The site on mL49, a large ribosomal subunit protein from Agaricomycetes, posed a problem of mixed chemistry. Its strands and loops set aromatic and aliphatic side chains among charged and polar ones, so a binder had to cover nonpolar surface while compensating for the water it displaced from the groups alongside.

Target sequence: MRPRGLLKNARALTTSSVAASSSAPLQLAYDVPRNSNGSLPVYTDIRNGGTRHLTLIRNVEGNATRLADDIQQTLFPADSSEAARLKIRVHQNRHLILSGGRWKHSVVEWLSTKGF

Starting minibinder, 89 residues: NNISEEEYLSLKYQVRYKIRAARRLIKEKYKYISEENRYEVDSFLEYLSYVERKLRRGVSAKELREFLEDLSDRYDFMEDLFEEEERRQ

Predicted structure:
């Protein structure tokens, strides 16, 4: 039997009045916190004397491998040339390194649609 | 690309200015970087040198716009990296 203490509802109302929103990210195994400037931590990196472009997603919390898998599966349609070129490596379970194209704008849009 | 000589020189100046700003930022903060992140800073220094070499050989307006966009993005990355290092102190 669930006890209906008089203060339990008042505490829940006082404690979780804002937290009652459905914006909680419980369905995701990862979080991508914004940087100190308020922007998503997605950057272009250029290596190999200017010829290799990477897109970085930095400071992922939680399951970075699951984030990489979700991006691989849903960033582009599975039969697209972009999906075929997209390669994602996870570094230190904290950073994603995307290669095969210039992906920054697509990644930022994708993260935004996930609520990050 | 069809731009005026003045627009081209302005783009070239902006690229050179961003390179100088990036080198100054790194010079000021390099001693604080951890070994964990030193590779990223060193890689950016190599990129700056690459852009400088391309500027000396001559570049199109399209290349200048691409350099400026990429430099700005890489500069923001460096700022984020150094701020993280300072927060971890």
């Amino acid at each position: 039997m669930r006890p209906r203490g008089l203060l339990k509802n008042a505490r829940a109302l006082t404690t979780s009045s804002v937290a009652a929103s459905s914006s909680a990210p419980l369905q995701l195994a990862y979080d991508v916190p914004r940087n100190s400037n308020g922007s998503l931590p997605v950057y272009t990196d250029i290596r190999n004397g200017g010829t290799r472009h990477l897109t970085l997603i930095r400071n992922v919390e939680g399951n970075a491998t699951r984030l990489a898998d979700d991006i691989q599966q849903t960033l582009f349609p599975a039969d697209s040339s972009e999906a075929a070129r997209l390669k994602i490596r996870v570094h230190q379970n904290r950073h994603l390194i995307l290669s095969g194209g210039r992906w920054k704008h697509s990644v930022v849009e994708w993260l935004s649609t996930k609520g990050f | 690309n069809n731009i005026s000589e003045e627009e081209y020189l302005s783009l070239k100046y902006q690229v050179r200015y961003k390179i100088r700003a990036a080198r100054r930022l790194i010079k000021e903060k390099y001693k604080y970087i951890s070994e964990e992140n030193r590779y990223e800073v060193d890689s950016f220094l190599e990129y700056l040198s690459y852009v400088e070499r391309k500027l000396r050989r001559g570049v199109s307006a399209k290349e200048l716009r691409e350099f400026l966009e990429d430099l700005s993005d890489r500069y923001d990355f460096m700022e984020d990296l150094f701020e993280e290092e300072e927060r971890r102190q």

Every structure here was predicted, and every effect on binding came from how the model scored the interface, not from measurement.

The starting binder laid its third helix along the target strand running from Y43 to R47, with acidic side chains reaching target R58, R102 and K104. Its second helix met target I46, R47, R94 and the loop at G49 and G50. Each mutant was made from and compared with the reference, meaning the best design so far, initially the starting one.

The first mutant combined D73E, F77D and E83D in helix 3. D73 had hydrogen-bonded to target T44 and paired with K104, F77 had lain against target Y43, L56 and R58, and E83 had bonded to target S36. Predicted binding was weaker. The model could not place the binder reliably, so the cost of trading an aromatic ring for a charge was only one possible explanation.

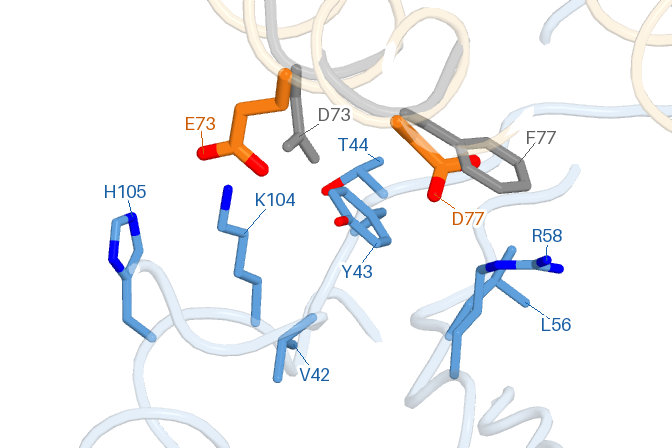
D73E and F77D overlaid on the earlier pose near target Y43, T44 and K104, with old side chains gray, new ones orange and target residues blue. These views use one predicted model apiece and draw its polar contacts as dashes; some don't hold up in repeat predictions, and the text doesn't count them.

Y50S, D70Q and D73V altered a helix 2 ring resting on target G49 and G50 and the helix 3 acids paired with target R102 and K104. The set was predicted to be severely damaging. No dependable pose emerged, although removing negative charge opposite basic residues plausibly contributed.

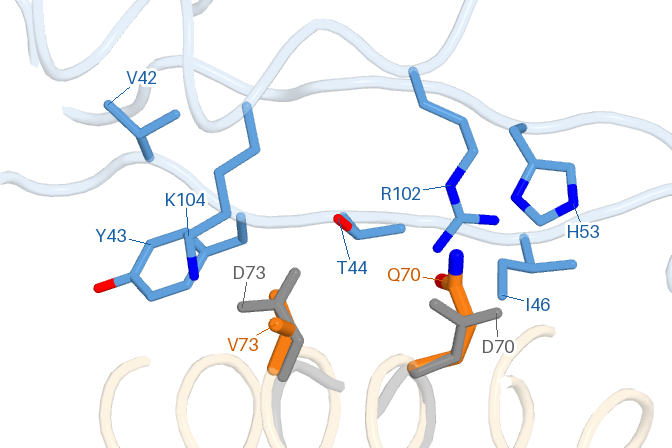
D73V and D70Q laid onto the earlier pose beside target T44, I46, R102 and K104.

In helix 2, E36D shortened an acid salt-bridged to target R94, while Y50F took the hydroxyl off the ring lying on the target's glycine loop. The pair was predicted to be tolerated, and the reference stayed. F50 still covered target G49 and G50, whereas D36 had no steady partner, suggesting that neither the hydroxyl nor that salt bridge was essential.

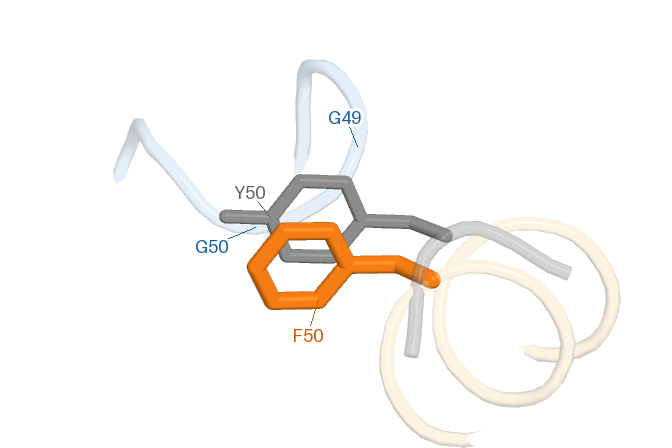
Y50F beside target G49 and G50.

E40L replaced a helix 2 acid that grazed target R47, and E83D and E84D shortened helix 3 acids that had reached target S36, and target R58 and N59, respectively. This mutant was superior by the score and became the reference. L40 lightly brushed target D45, R47, L56 and R58, both aspartates made only marginal contact, and binder Y39 and D73 lost hydrogen bonds. These contacts did not explain the gain, though removing an acid near target D45 may have eased repulsion.

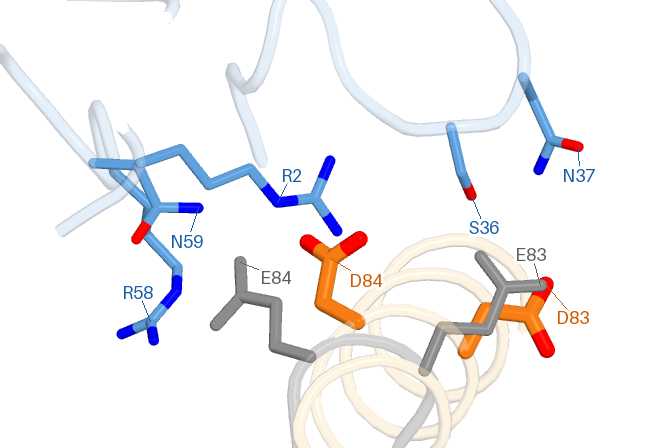
E84D and E83D near target S36, N37, R58 and N59.

Next came D70E, F77Y and D80S in helix 3. D70 had paired with target R102, F77 had covered target Y43, L56 and R58, and D80 had hydrogen-bonded to target N35, N37 and Y43. The combination was inferior by the score. Y77 kept the ring's packing, but E70 lost the salt bridge and S80 bonded to target R58 instead, so the loss may have lain in the polar contacts.

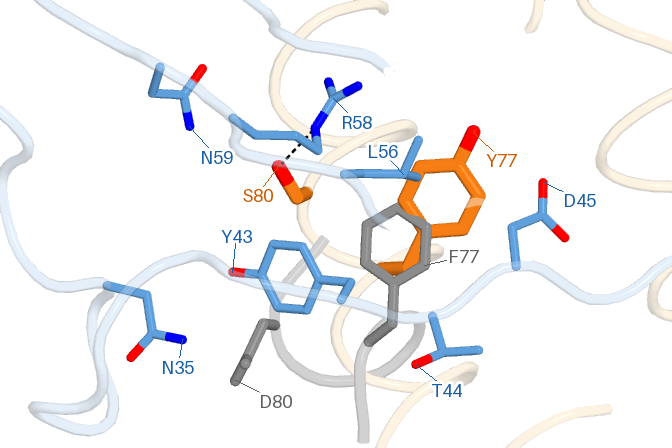
F77Y and D80S among target N35, Y43, L56 and R58.

N37Y changed a helix 2 residue at the fringe of target R58, and F77M put a flexible chain in place of the ring on target Y43, L56 and R58. Predicted binding was much weaker, with no trustworthy pose. Methionine may have replaced a flat ring poorly, or the new tyrosine may have crowded the interface.

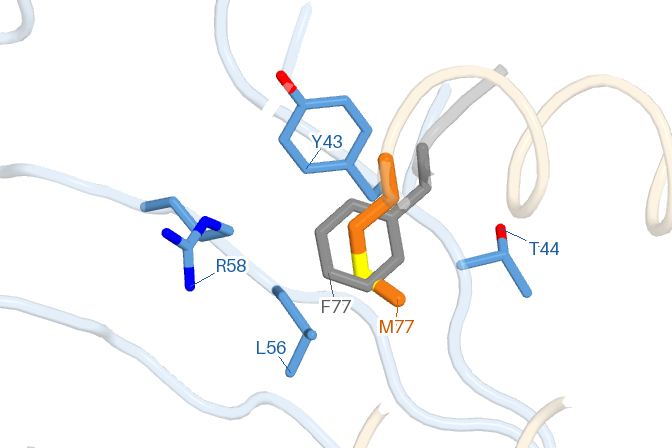
F77M with target Y43, T44, L56 and R58.

E36Q neutralized the partner of target R94, while D83E and R87F changed helix 3 residues that only skimmed target S36. Together they were predicted to be damaging. The binder's placement became uncertain, and the old contacts offered little explanation, since the bridge to target R94 had been dispensable earlier.

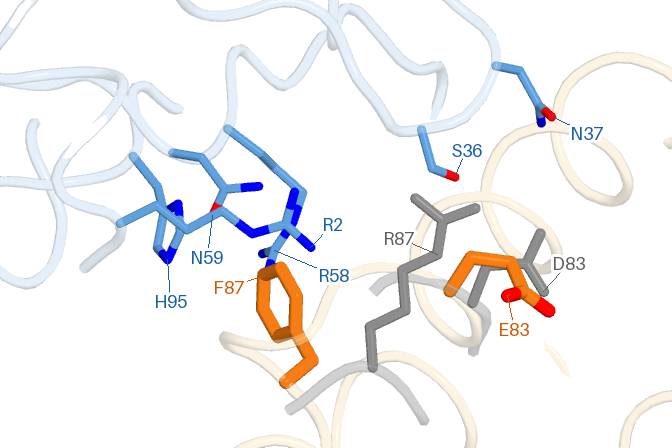
R87F and D83E overlaid on the earlier pose near target S36, N37 and N59.

Another mutant carried E36P, D80E and L81E. E36 had paired with target R94, D80 had bonded to target N35, N37 and Y43, and L81 had just reached target R58. It was far inferior by the score and had no reliable pose. Proline could have disturbed helix 2, and the glutamates could have fitted poorly on helix 3, but these effects were not separable.

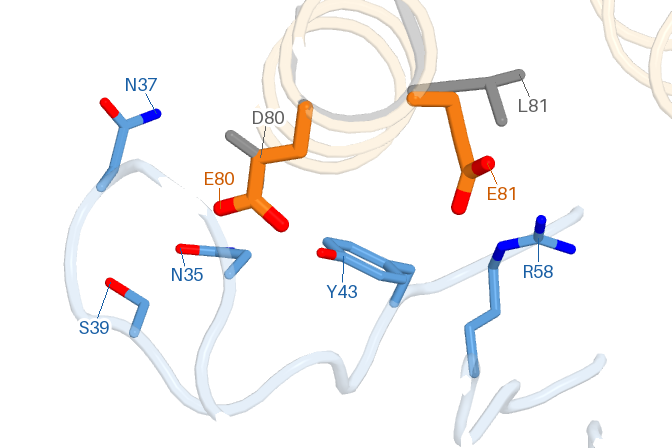
D80E and L81E laid onto the earlier pose by target N35, Y43 and R58.

N37E, Y47V and Y50Q all fell in helix 2, where N37 had grazed target R58, Y47 had leaned on target I46, and Y50 had covered the target's glycine loop. Predicted binding weakened sharply. The model settled on no clear arrangement, perhaps because both rings were gone. Glycine leaves the backbone exposed, offering a surface well suited to a flat aromatic side chain.

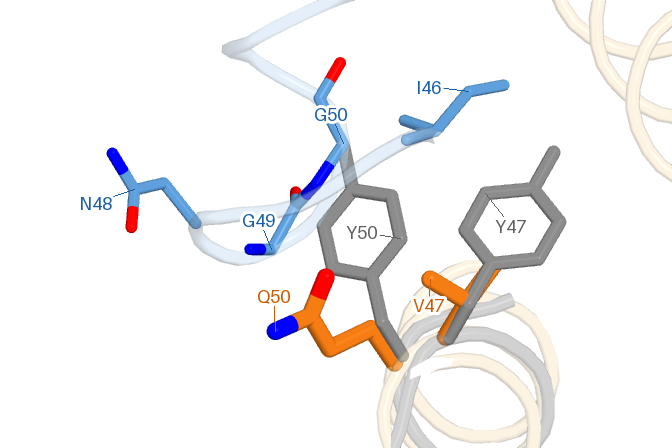
Y50Q and Y47V overlaid on the earlier pose at target I46, G49 and G50.

Y17R changed a helix 1 residue with no steady target contact. It came with R74M in helix 3, where arginine had salt-bridged target D45 and hydrogen-bonded to the backbone of target I46. The pair was predicted to be strongly advantageous and was carried forward. M74 lay across target T44, D45 and I46, while binder D73 and F77 gained packing on that strand. An uncharged chain probably seated the helix better on this largely basic site, although a contribution from R17 could not be excluded.

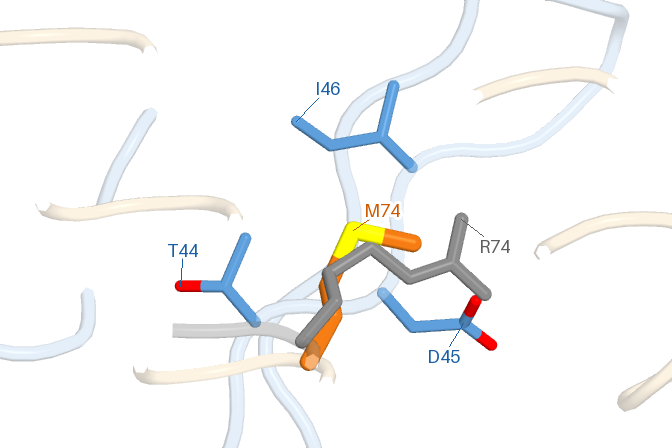
R74M against target T44, D45 and I46.

D76W, F77I and D80R replaced the helix 3 residues gathered around target Y43, of which D80 now also paired with target R58. Predicted binding was far weaker. W76 packed against target N35 and Y43, but I77 no longer reached target R58 and R80 found no steady partner. Reversing a charge beside the target's arginine was a likely liability, as was losing the phenyl ring.

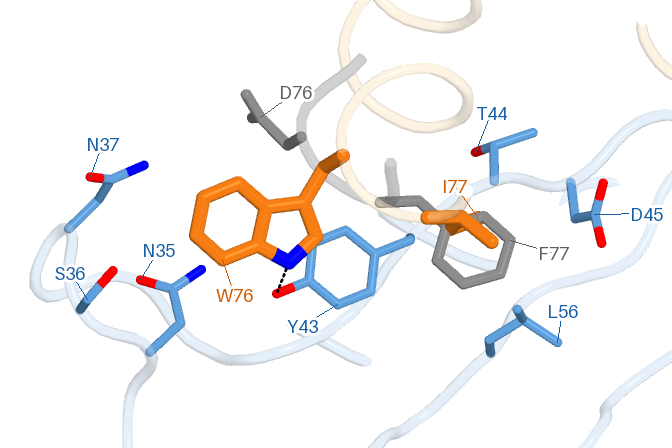
F77I and D76W near target N35, Y43, D45 and L56.

Along the same helix, E69R and L81V changed residues at the margins of target H105 and R58, respectively, and D73E lengthened the acid held by target T44 and K104. By the score, the result was inferior. E73 kept those contacts and V81 stayed peripheral, but R69 sat close to target R102, suggesting that repulsion contributed.

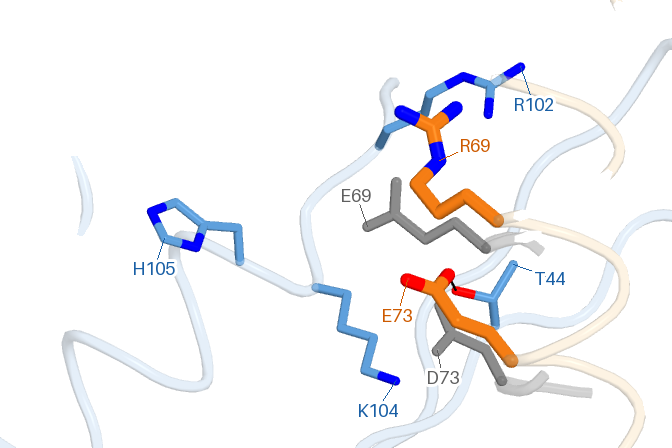
D73E and E69R with target T44, R102, K104 and H105.

Y39Q removed a helix 2 ring that brushed target R47, D76K reversed a charge resting on target Y43, and F77Y added a hydroxyl to the ring over target Y43, D45, L56 and R58. These mutations were predicted to be damaging. Y77 retained its neighbors, while Q39 lost contact and K76 scarcely reached target Y43. Added positive charge may have been the cost, though the hydroxyl was not cleared, having appeared in an earlier inferior mutant too.

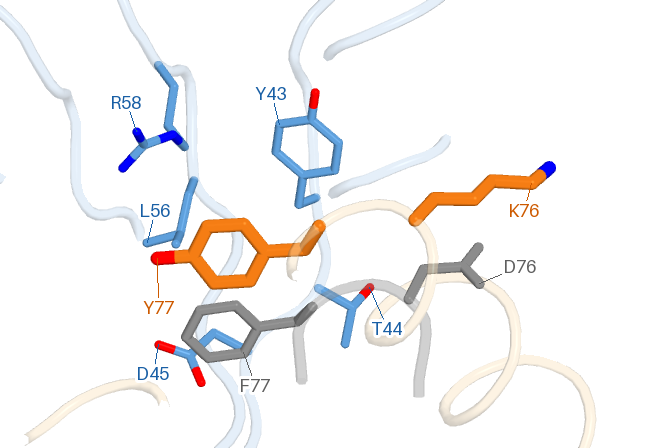
F77Y and D76K beside target Y43, D45, L56 and R58.

D73Y, D76I and D80E acted on a row of helix 3 aspartates, the first bound to target T44 and K104, the second to target Y43, and the third to target Y43 and R58. The mutant proved greatly inferior by the score. Y73 and E80 kept some packing but lost the hydrogen bonds and salt bridges, and I76 disengaged. Packing alone apparently could not substitute for the polar pairing.

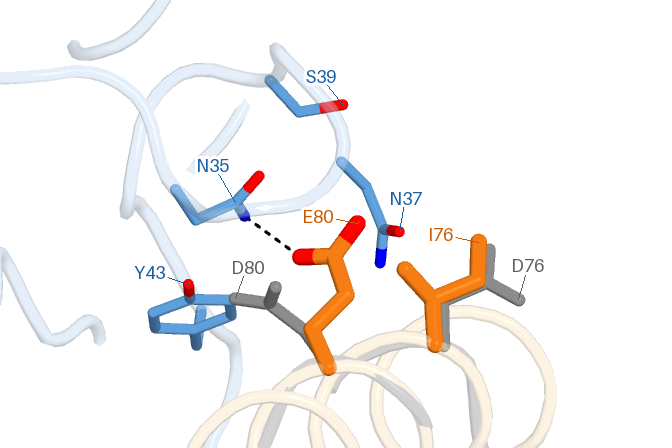
D80E and D76I near target N35, N37 and Y43, with the old binder laid onto the new pose.

S49D in helix 2, S60T in a loop and R87K in helix 3 changed residues that had no steady contact with the target. Predicted binding was stronger, and all three entered the reference. The new residues made no steady contact either, leaving the gain unexplained. An effect on the binder's fold or overall charge was possible.

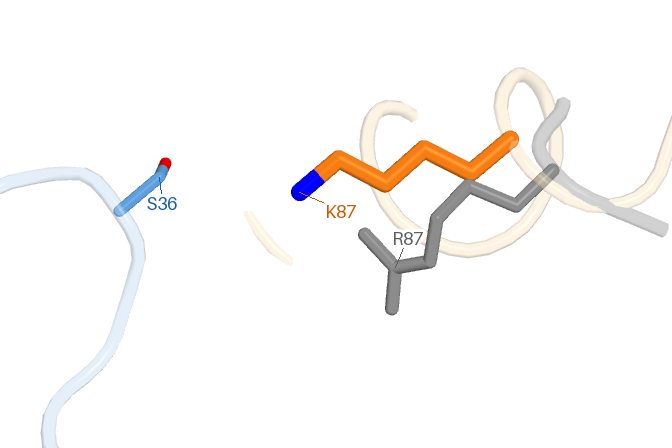
R87K shown with target S36.

E36D shortened a side chain that by now only skirted target Q92, and D73E extended the partner of target T44 and K104. The pair was predicted to be damaging. D36 made no steady contact, and E73 held target T44 but lost K104. Binder D80 and D84 also lost their bridges to target R58. Since E36D had been tolerated in an earlier background, suspicion fell on the longer acid at 73.

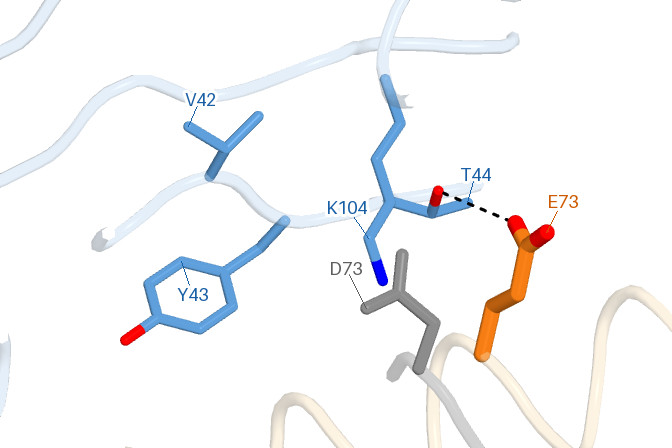
D73E beside target Y43, T44 and K104.

E46Q and Y50N changed helix 2 residues that had respectively grazed and covered the target's glycine loop, while M74K put a charge where methionine had spanned target T44 to I46. Predicted binding became much weaker. Q46 and N50 lost touch with the target, K74 retained only target I46, and binder Y47 and D70 came away from that isoleucine. Loss of packing across this patch was the likely cause.

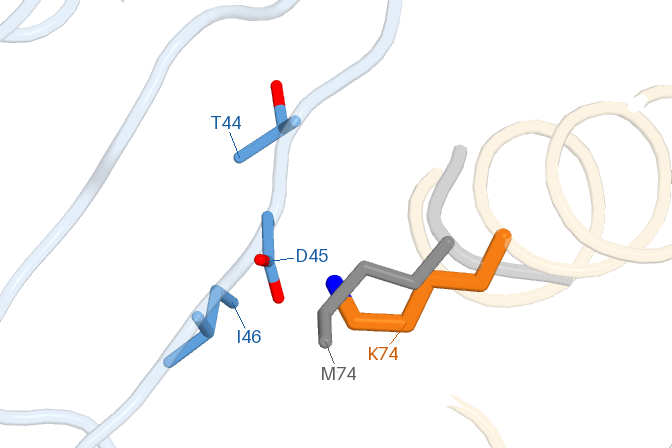
M74K with target T44, D45 and I46.

D73E and D80E each added a methylene, to the acids that had engaged target T44 and K104 and target Y43 and R58, respectively. The change was predicted to be severely damaging. Both salt bridges disappeared, E80 bonded to target N37 instead of Y43, and binder D84 let go of target R58 and N59. With charge unchanged, side-chain reach seemed to be what mattered.

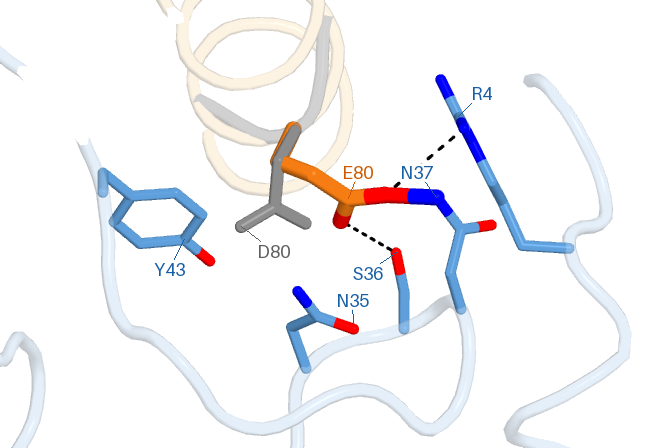
D80E near target N35, N37 and Y43, with the old binder overlaid on the new pose.

D70N, D73E and F77D altered the partner of target R102, the partner of target K104, and the ring over target Y43 and L56. The combination was predicted to be tolerated, scoring about level with the reference, which was kept. The pose shifted: N70 hydrogen-bonded to target R102, E73 paired with that arginine, and D77 took over target K104 and bonded to the T44 backbone. Helix 2 gained hydrogen bonds to target D45 and R58, while binder D80 left target Y43. A rearranged polar network apparently made up for the missing ring.

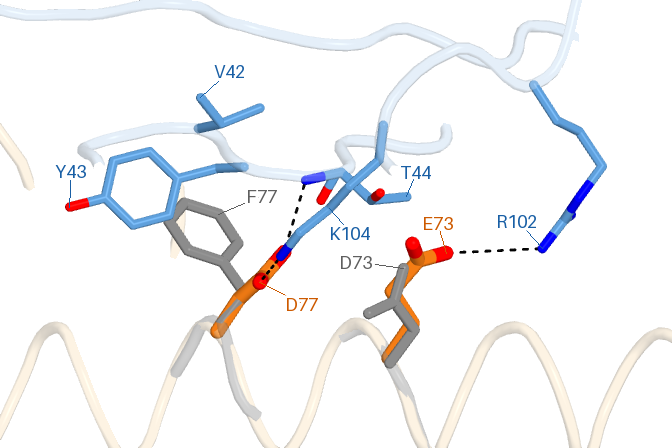
F77D and D73E by target Y43, T44, R102 and K104, with the old binder laid onto the new pose.

The best design carried Y17R, E40L, S49D, S60T, R74M, E83D, E84D and R87K. It was far superior to the start by the score, and its interface was predicted with confidence.

Final sequence: NNISEEEYLSLKYQVRRKIRAARRLIKEKYKYISEENRYLVDSFLEYLDYVERKLRRGVTAKELREFLEDLSDMYDFMEDLFDDEEKRQ

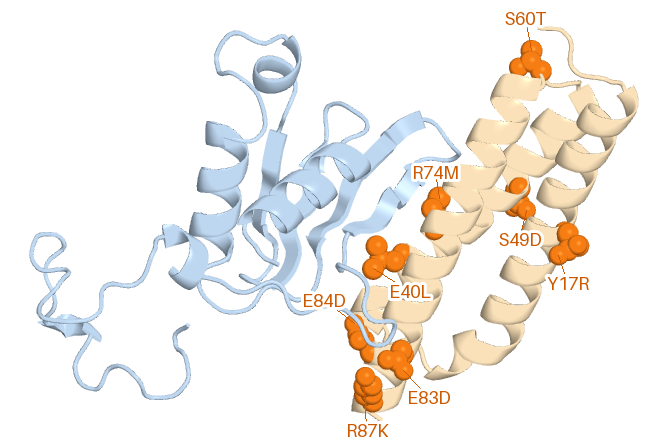
The whole final complex, with the target pale blue, the binder pale orange and side chains that differ from the start as orange spheres.

The predictions favored an uncharged center flanked by short acids, although mutations always came in groups and each positional preference remained an inference. At the center, binder M74 covered target T44 to I46, and F77 covered target Y43, D45, L56 and R58. Aromatic rings at binder 47 and 50 extended the packing over target I46 and the glycine loop, with either tyrosine or phenylalanine serving at 50. Around them, binder D70 paired with target R102, D73 with target T44 and K104, D76 and D80 met target Y43, and D80 and D84 shared target R58.

The predictions went against mutants that put positive charge at binder 69, 74, 76 or 80, removed the rings at 47 or 50, or replaced the aspartate at 80. Replacing D73 or F77 was tolerated only when the two changed together with D70 and the pose shifted, and even that brought no gain. Within the retained pose, they favored methionine at 74, phenylalanine at 77, and aspartate over glutamate at 73 and 80.